Substitutions in a nanobody directed at a PqqD family protein

The target is a PqqD family protein from an unclassified member of the Theionarchaea, and the sequence used here may be a single domain of it. The binder is a nanobody (VHH) of 122 residues, numbered sequentially along the chain rather than by an antibody scheme. All structures and binding effects described here are computed, and none has been measured.

Target sequence: MRLFVVKTGGRTLRVRKEDFGCAILDRDLYVEGNETVYKVLELFSQGKTLEEAIHILAERENASPEEVRKDVLSLIKMFNDFGWFCEFTETEGE

Starting nanobody: QVQLVESGGGSVQPGGSLRLSCVVSGYIPSISQVGWFRQVPGKGLEWVSGIILKLNVTYYADSVKGRFTISQDNAKNTVYLQMNSLKPEDTAMYYCAASPTADRSIRAFGYWGKGTQVTVSS

A model of the two together, with the target as the first chain:
Amino acid sequence: MRLFVVKTGGRTLRVRKEDFGCAILDRDLYVEGNETVYKVLELFSQGKTLEEAIHILAERENASPEEVRKDVLSLIKMFNDFGWFCEFTETEGE
Amino acid sequence: QVQLVESGGGSVQPGGSLRLSCVVSGYIPSISQVGWFRQVPGKGLEWVSGIILKLNVTYYADSVKGRFTISQDNAKNTVYLQMNSLKPEDTAMYYCAASPTADRSIRAFGYWGKGTQVTVSS
């Protein structure tokens, strides 16, 4: 079973892998996301920095880091608008 | 200017299904999400479900998860709410609304349809 927890912004997100991508539970809020949402949350849960996550995804997808960065930053903005505040740090000195 | 038109409401017995449609027209590129809200006469609006259009991310209130499904057809600029296993408690006027952001607060939704009635009764 592929289940993990993401703790961020004072919240606990419970993430489960699904055939369509993932299911996410934030207390009483139920969210469904695609495979990309799942992969990014998984890397965040593993403590990766933004740069580490971009490089890992770029290698896995055979995609340019620049394209991956754009997609990841767009997803992070959506997380922030949701009030999740899932942060990869942009500074390496943290 | 953005316009939203709901359709598909009606009367159904408990356990039945309905599919609501929300046709979005006007300056569509400014819209990031569409949400469904419902209101029982004399009560406040209750958020039901939402969809982030570009990312196709869907989310649901606890009271409807597993029974309702929100989806979109970009070619028709239409958002759907498939409502299964309907209960008398789902009886309400259903509104679709649109927002330029993924902010879930009701104040972020600046465009509203006129509503479509759903009645679940034996």
């Amino acid at each position: 079973m592929r289940l993990f927890v993401v703790k961020t912004g004072g919240r606990t997100l419970r993430v489960r892998k699904e055939d369509f991508g993932c299911a996410i539970l934030d207390r009483d809020l139920y969210v469904e996301g695609n495979e990309t949402v799942y992969k990014v949350l998984e890397l965040f849960s593993q403590g990766k920095t933004l740069e580490e996550a971009i490089h890992i995804l770029a290698e896995r997808e055979n995609a340019s880091p620049e394209e991956v960065r754009k997609d990841v930053l767009s997803l992070i903005k959506m997380f922030n608008d949701f009030g999740w505040f899932c942060e990869f740090t942009e500074t390496e000195g943290e | 200017q953005v316009q939203l038109v709901e359709s598909g409401g009606g009367s159904v017995q408990p356990g039945g299904s309905l599919r609501l449609s929300c046709v979005v027209s006007g300056y569509i590129p400014s819209i990031s999400q569409v949400g469904w809200f419902r209101q029982v006469p004399g009560k406040g609006l209750e958020w039901v479900s939402g969809i982030i259009l570009k990312l196709n991310v869907t989310y649901y209130a606890d009271s409807v998860k597993g029974r309702f499904t929100i989806s979109q057809d970009n070619a028709k600029n239409t958002v759907y709410l498939q409502m299964n296993s309907l209960k008398p408690e789902d009886t309400a006027m259903y509104y679709c609304a649109a927002s330029p952001t993924a902010d879930r607060s009701i104040r972020a939704f600046g465009y509203w349809g006129k509503g479509t009635q759903v009645t679940v009764s034996s």

The site on the target has two parts. One is a strand surface made of Leu25 and the run from Leu29 to Gly33, with the loop residues Asp28 and Asn34 at either end of that run. The other is helical and includes Val37, Ser74, Leu75, Met78, Asp81 and Phe82.

In the starting model, the binder's CDR2 spans both parts. Its Ile52, Leu55 and Val57 gather around target Met78, while Thr58 and the nearby framework residue Tyr60 form backbone hydrogen bonds with the target's strand. From CDR3, Ala102 and Arg104 reach target Phe82. Each round makes one or more substitutions in the best binder so far, called the working design, and compares the result with it.

In round 1, the binder with Asp103 to Ser is predicted to underperform the working design by a wide margin. Asp103, in CDR3, only grazes target Asp81. Taking one acid away from another might seem harmless, yet the variant cannot be placed on the target with confidence. So faint a contact does not explain the loss, and Asp103 stays for the next round.

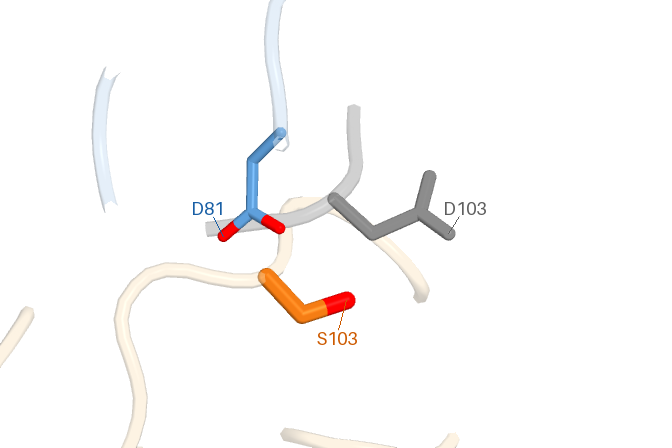
Asp103 to Ser beside target Asp81, with the old side chain in gray, the new one in orange and target residues in blue. These views use one predicted model apiece and draw its polar contacts as dashes; the text goes by what most predictions agree on, which may be fewer bonds.

Round 2 combines Tyr59 to Gln, Asp103 to Asn and Arg104 to Gly, and this variant is predicted to bind the target far worse. Tyr59, in CDR2, rests against target Leu29, Val31 and Phe82. Arg104 also leans on Leu29 and Phe82, and hydrogen bonds to the backbone of the latter, while Asp103 contributes little contact. No reliable complex emerges for the variant. A polar glutamine and a side-chain-free glycine would plausibly cover that hydrophobic patch poorly, but the blame cannot be divided among the three changes.

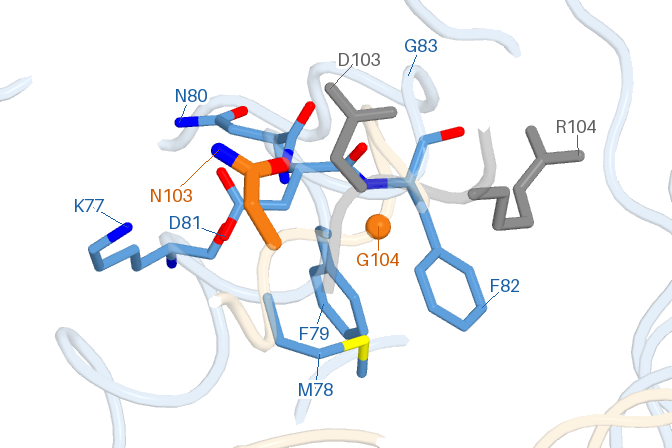
Arg104 to Gly and Asp103 to Asn near target Met78, Asp81 and Phe82, with the variant laid onto the earlier design's pose.

Round 3 tests Thr101 to Arg, and the predicted direction for binding is sharply downward. This CDR3 threonine sits at the edge of contact with target Asp81. An arginine could in principle pair with that acid, but the model finds no dependable binding arrangement. A nearby opposite charge does not guarantee a salt bridge.

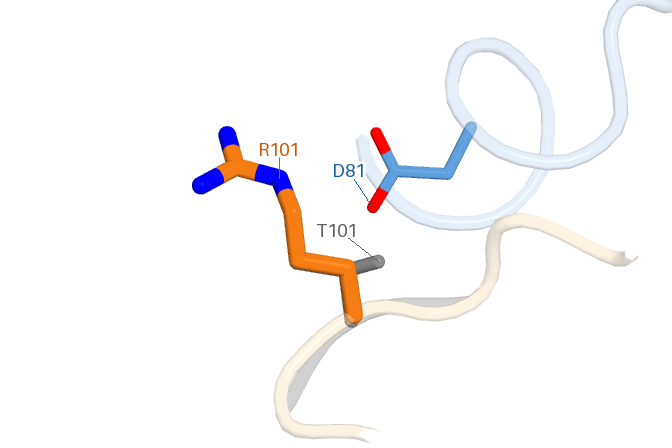
Thr101 to Arg near target Asp81, with the variant laid onto the earlier design's pose.

In round 4, Pro100 to Lys is predicted to weaken binding greatly. Pro100 has no lasting contact with the target, yet the lysine variant has no trustworthy position on it. The cause may be indirect: proline restricts the backbone, and here it may help hold CDR3 in a shape that presents the residues after it.

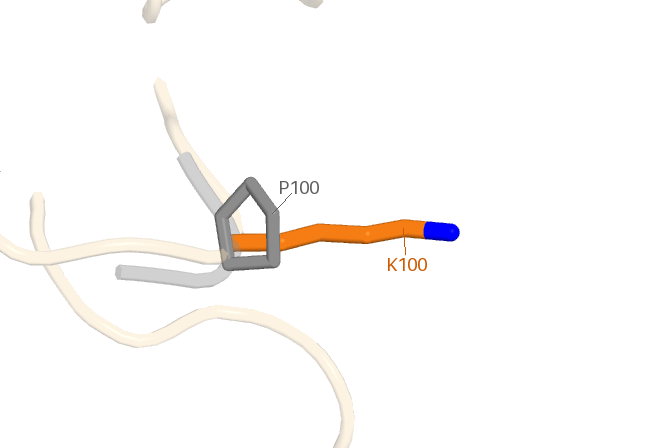
Pro100 to Lys, with no target residue close enough to be drawn.

Round 5 examines Leu55 to Tyr, Thr58 to Val and Arg104 to Asn together, and modelled binding is much diminished. Beforehand, Leu55 lies against target Leu75 and Met78, Thr58 pairs its backbone with that of target Glu32, and Arg104 covers target Leu29 and Phe82. Afterward the placement is too uncertain to read contacts from. Tyrosine may crowd the helix, or asparagine may be too short and polar for the hydrophobic patch. The starting sequence remains the working design.

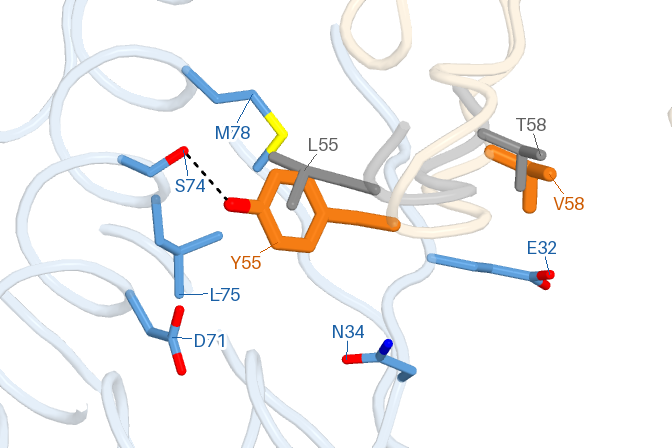
Leu55 to Tyr and Thr58 to Val, with target residues including Glu32, Asn34, Leu75 and Met78.

In round 6, the binder with Thr58 to Lys is predicted to outbind the working design. This CDR2 position makes the same backbone hydrogen bond with target Glu32 before and after. Lysine brings a positive charge near that acid, which may help, but no salt bridge appears, so the contacts alone do not account for the gain. Lys58 is carried forward.

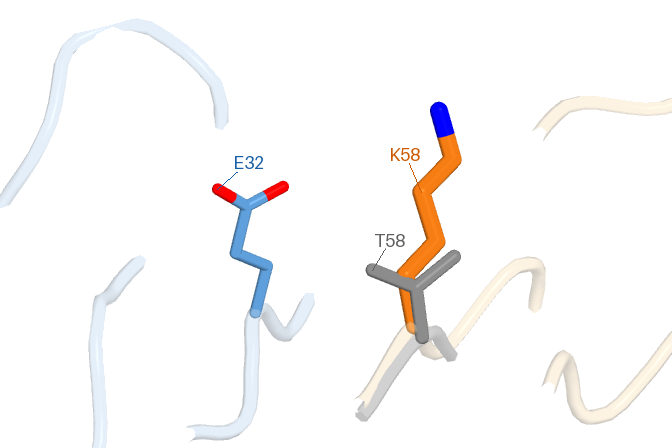
Thr58 to Lys next to target Glu32.

Round 7 brings together Asp103 to Ser, Arg104 to Met and Ser105 to Arg, all in CDR3, and the variant is predicted to bind the target better. Arg104 covers target Leu29 and Phe82, but it also puts a positive charge close to target Arg11. Met104 keeps both hydrophobic contacts without that charge, although it gives up the hydrogen bond to the Phe82 backbone. Ser103 brushes target Asp81 much as the aspartate does, and neither residue at 105 engages the target steadily.

Relief of charge repulsion is a reasonable inference, but no variant here isolates it. Notice that Asp103 to Ser, so costly alone in round 1, is tolerated in this company. All three substitutions join the working design.

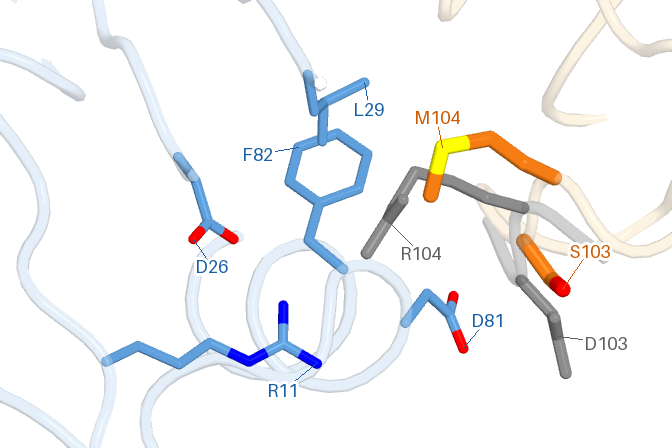
Arg104 to Met and Asp103 to Ser, with target Arg11, Asp26, Leu29, Asp81 and Phe82.

Round 8 returns to Thr101 to Arg on the updated design, and computed binding heads steeply downward. Threonine still has only a marginal contact with target Asp81, and the arginine variant again fails to settle convincingly on the target. The intervening changes have not made this position any more accepting of arginine.

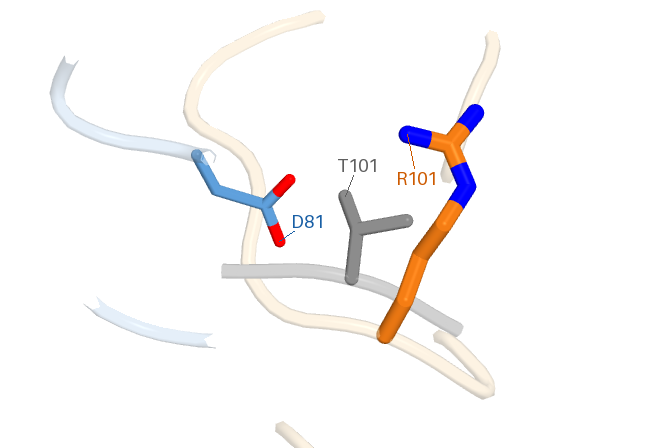
Thr101 to Arg beside target Asp81.

In round 9, Thr101 to Asn is predicted to weaken binding severely. Asparagine skims target Asp81 just as threonine does, so the contacts offer no explanation. Since a small neutral replacement fails as well as a long charged one, size and charge are unlikely to be the whole story. Threonine's branched side chain may help set the shape of the loop.

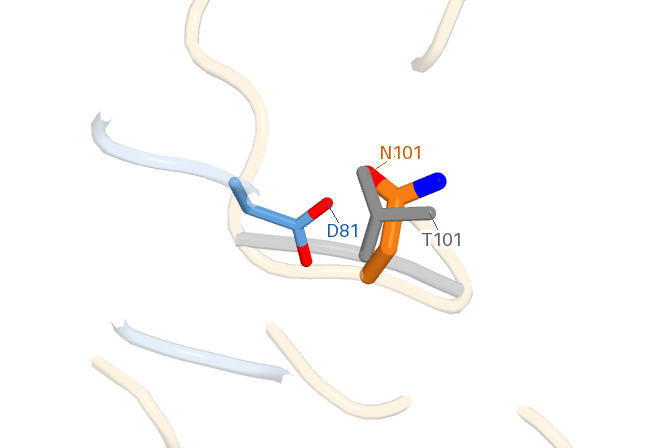
Thr101 to Asn beside target Asp81.

Round 10 looks at Val57 to Arg, which greatly diminishes predicted binding. In the working design this CDR2 valine nestles against target Gly33 and Met78, between the strand and the helix. With arginine, the model cannot dock the binder with any assurance. A long, charged side chain is probably a poor fit for a close, largely nonpolar spot.

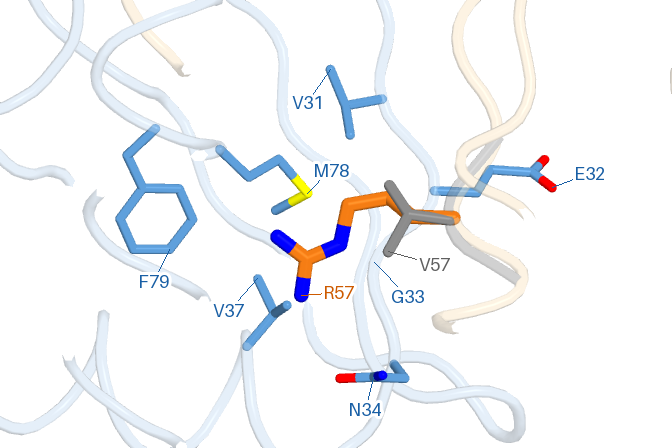
Val57 to Arg near target Val31, Gly33, Val37 and Met78, with the variant laid onto the earlier design's pose.

In round 11, the binder with Val57 to Phe is expected to fall far short of the working design. Phenylalanine is hydrophobic like valine, yet the contacts with target Gly33 and Met78 again give way to an uncertain placement. Read together, the two replacements suggest that room is the limit here. Val57 is kept.

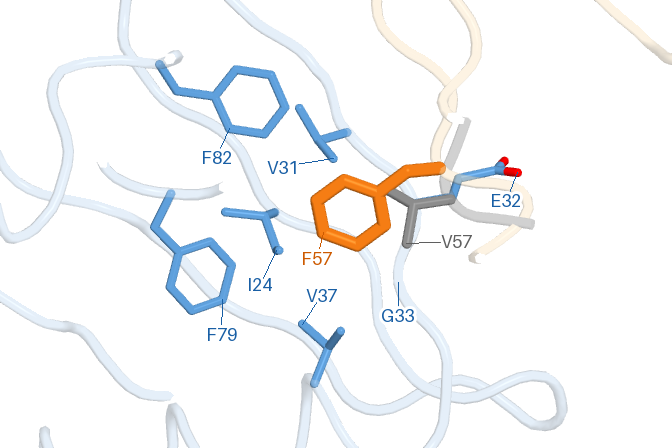
Val57 to Phe among target residues including Val31, Gly33, Val37 and Phe82.

Round 12 combines Leu55 to Thr, Tyr59 to Leu and Ala102 to Tyr, giving a variant predicted to bind worse. By now Leu55 touches target Leu75 and makes a backbone hydrogen bond to target Asn34. Thr55 loses both and merely brushes Asn34. Leu59 retains the tyrosine's contacts with target Leu29, Val31 and Phe82. Tyr102 keeps the alanine's contact and backbone hydrogen bond with target Asp81, but lies against Met78 instead of Phe82. The lost contacts at 55 and 102 are plausible causes, though neither is singled out, and the set is dropped.

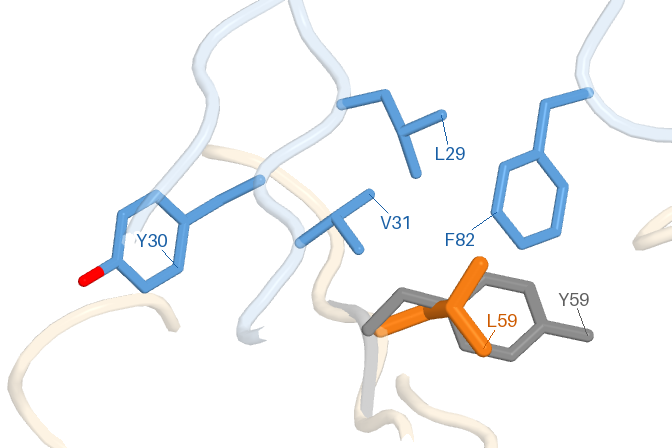
Tyr59 to Leu against target Leu29, Tyr30, Val31 and Phe82.

Round 13 tries Lys58 to Arg, and the forecast for binding points sharply downward. Locally the change looks attractive: arginine preserves the backbone hydrogen bond with target Glu32, presses against that residue and adds a salt bridge to it. Elsewhere, however, the binder's Ala102 loses contact with target Phe82. The new pairing may shift the binder at the expense of the hydrophobic patch, which is why a substitution should be judged across the whole interface. Lys58 stays.

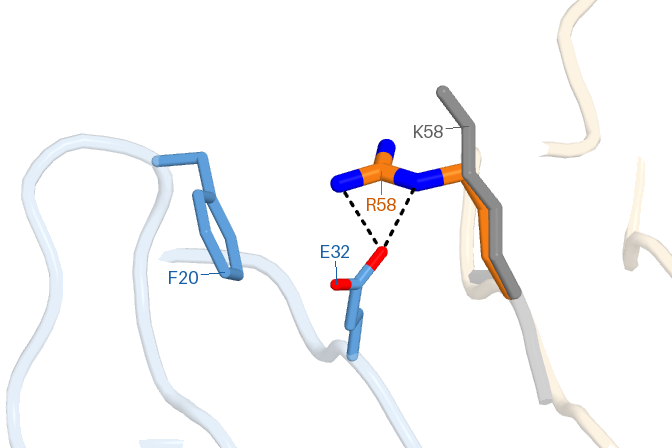
Lys58 to Arg with target Phe20 and Glu32.

In round 14, Ala102 to Tyr on its own is predicted to weaken binding drastically. Alanine sits close against target Asp81 and Phe82, with a backbone hydrogen bond to Asp81, whereas the tyrosine variant yields no credible complex. A large ring probably hinders that close approach to the helix. The milder loss in round 12 suggests that the accompanying substitutions there partly accommodate it.

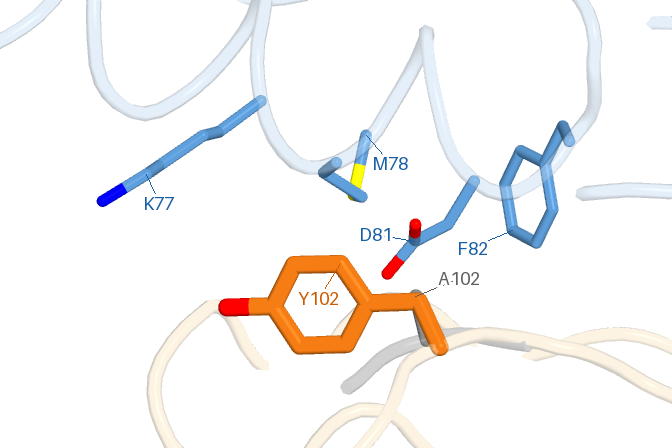
Ala102 to Tyr near target Lys77, Met78, Asp81 and Phe82.

Round 15 examines the binder's Ser32 to Phe, and predicted binding is enhanced by it. The serine, in CDR1, makes no consistent contact with the target. Phenylalanine reaches target Met78, whose flexible, sulfur-containing side chain is a good partner for an aromatic ring. Here the added bulk seems to fill available space and extend the hydrophobic interface. Phe32 enters the working design.

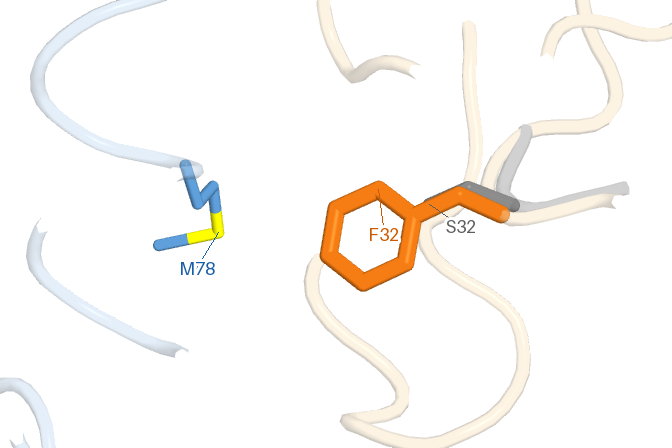
The binder's Ser32 to Phe beside target Met78.

In round 16, the binder with Lys54 to Ser, Thr101 to Arg and Met104 to Arg is predicted to trail the working design badly. Ser54, in CDR2, loses the lysine's faint contact with target Ser74, and Arg101 only grazes target Asp81, as threonine does. Arg104 keeps target Leu29 but lacks methionine's contact with Phe82. That loss may matter, but Thr101 to Arg is already very damaging alone, so this round cannot establish the value of Met104.

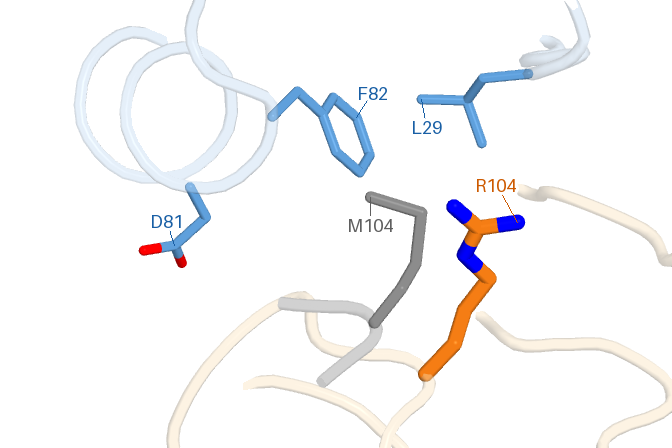
Met104 to Arg with target Leu29, Asp81 and Phe82.

Round 17 makes Asn56 to Ser in CDR2, and the variant is predicted to bind the target worse. Both residues have only a glancing contact with target Glu32. The binder's Pro100 even gains a backbone hydrogen bond to target Lys77, so the contacts leave the decline unexplained. Asn56 is retained.

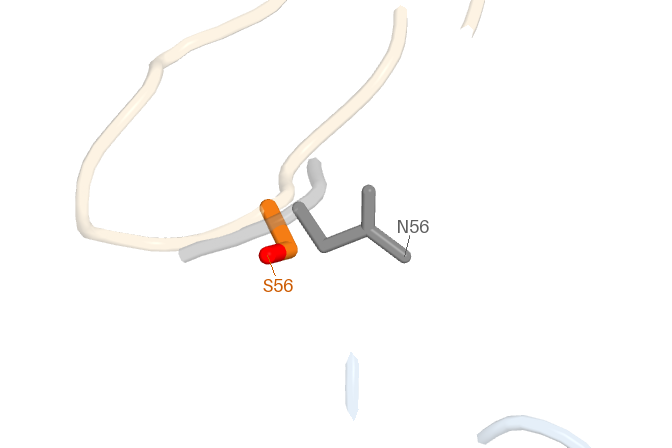
Asn56 to Ser, with no target residue near enough to be drawn.

The best design overall is the one from round 15, carrying Ser32 to Phe, Thr58 to Lys, Asp103 to Ser, Arg104 to Met and Ser105 to Arg. It is predicted to bind far better than the starting nanobody, and its interface is modelled with confidence.

Final nanobody: QVQLVESGGGSVQPGGSLRLSCVVSGYIPSIFQVGWFRQVPGKGLEWVSGIILKLNVKYYADSVKGRFTISQDNAKNTVYLQMNSLKPEDTAMYYCAASPTASMRIRAFGYWGKGTQVTVSS

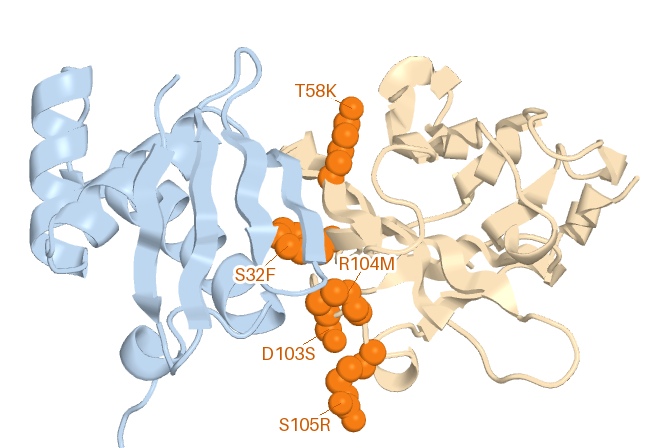
The whole final complex, with the target in pale blue, the binder in pale orange and the side chains that differ from the start as orange spheres.

For this target, the predictions favor a binder that follows the strand with backbone hydrogen bonds and covers the neighboring hydrophobic surface. The binder's Lys58, Tyr60 and Asp62 pair with the backbones of target Glu32, Tyr30 and Asp28, respectively, and its Leu55 and Ala102 add hydrogen bonds to target Asn34 and Asp81. Target Leu29 is covered by the binder's Trp47, Tyr59 and Met104, target Phe82 by Tyr59, Ala102 and Met104, and target Met78 by Phe32, Val57 and Ala102. Leu55 meets target Leu75, and Tyr60 and Lys65 rest on target Tyr30.

On the binder, the predictions favor an aromatic ring at 32, compact side chains at 57 and 102, and lysine over threonine or arginine at 58. With less certainty, because these positions change only in combination, they favor hydrophobic side chains at 55 and 59 and an uncharged, hydrophobic one at 104. They argue against bulk at 57 or 102, against gaining a salt bridge while losing contact with target Phe82, and against replacing Asn56, Pro100 or Thr101, which appear to matter despite hardly touching the target.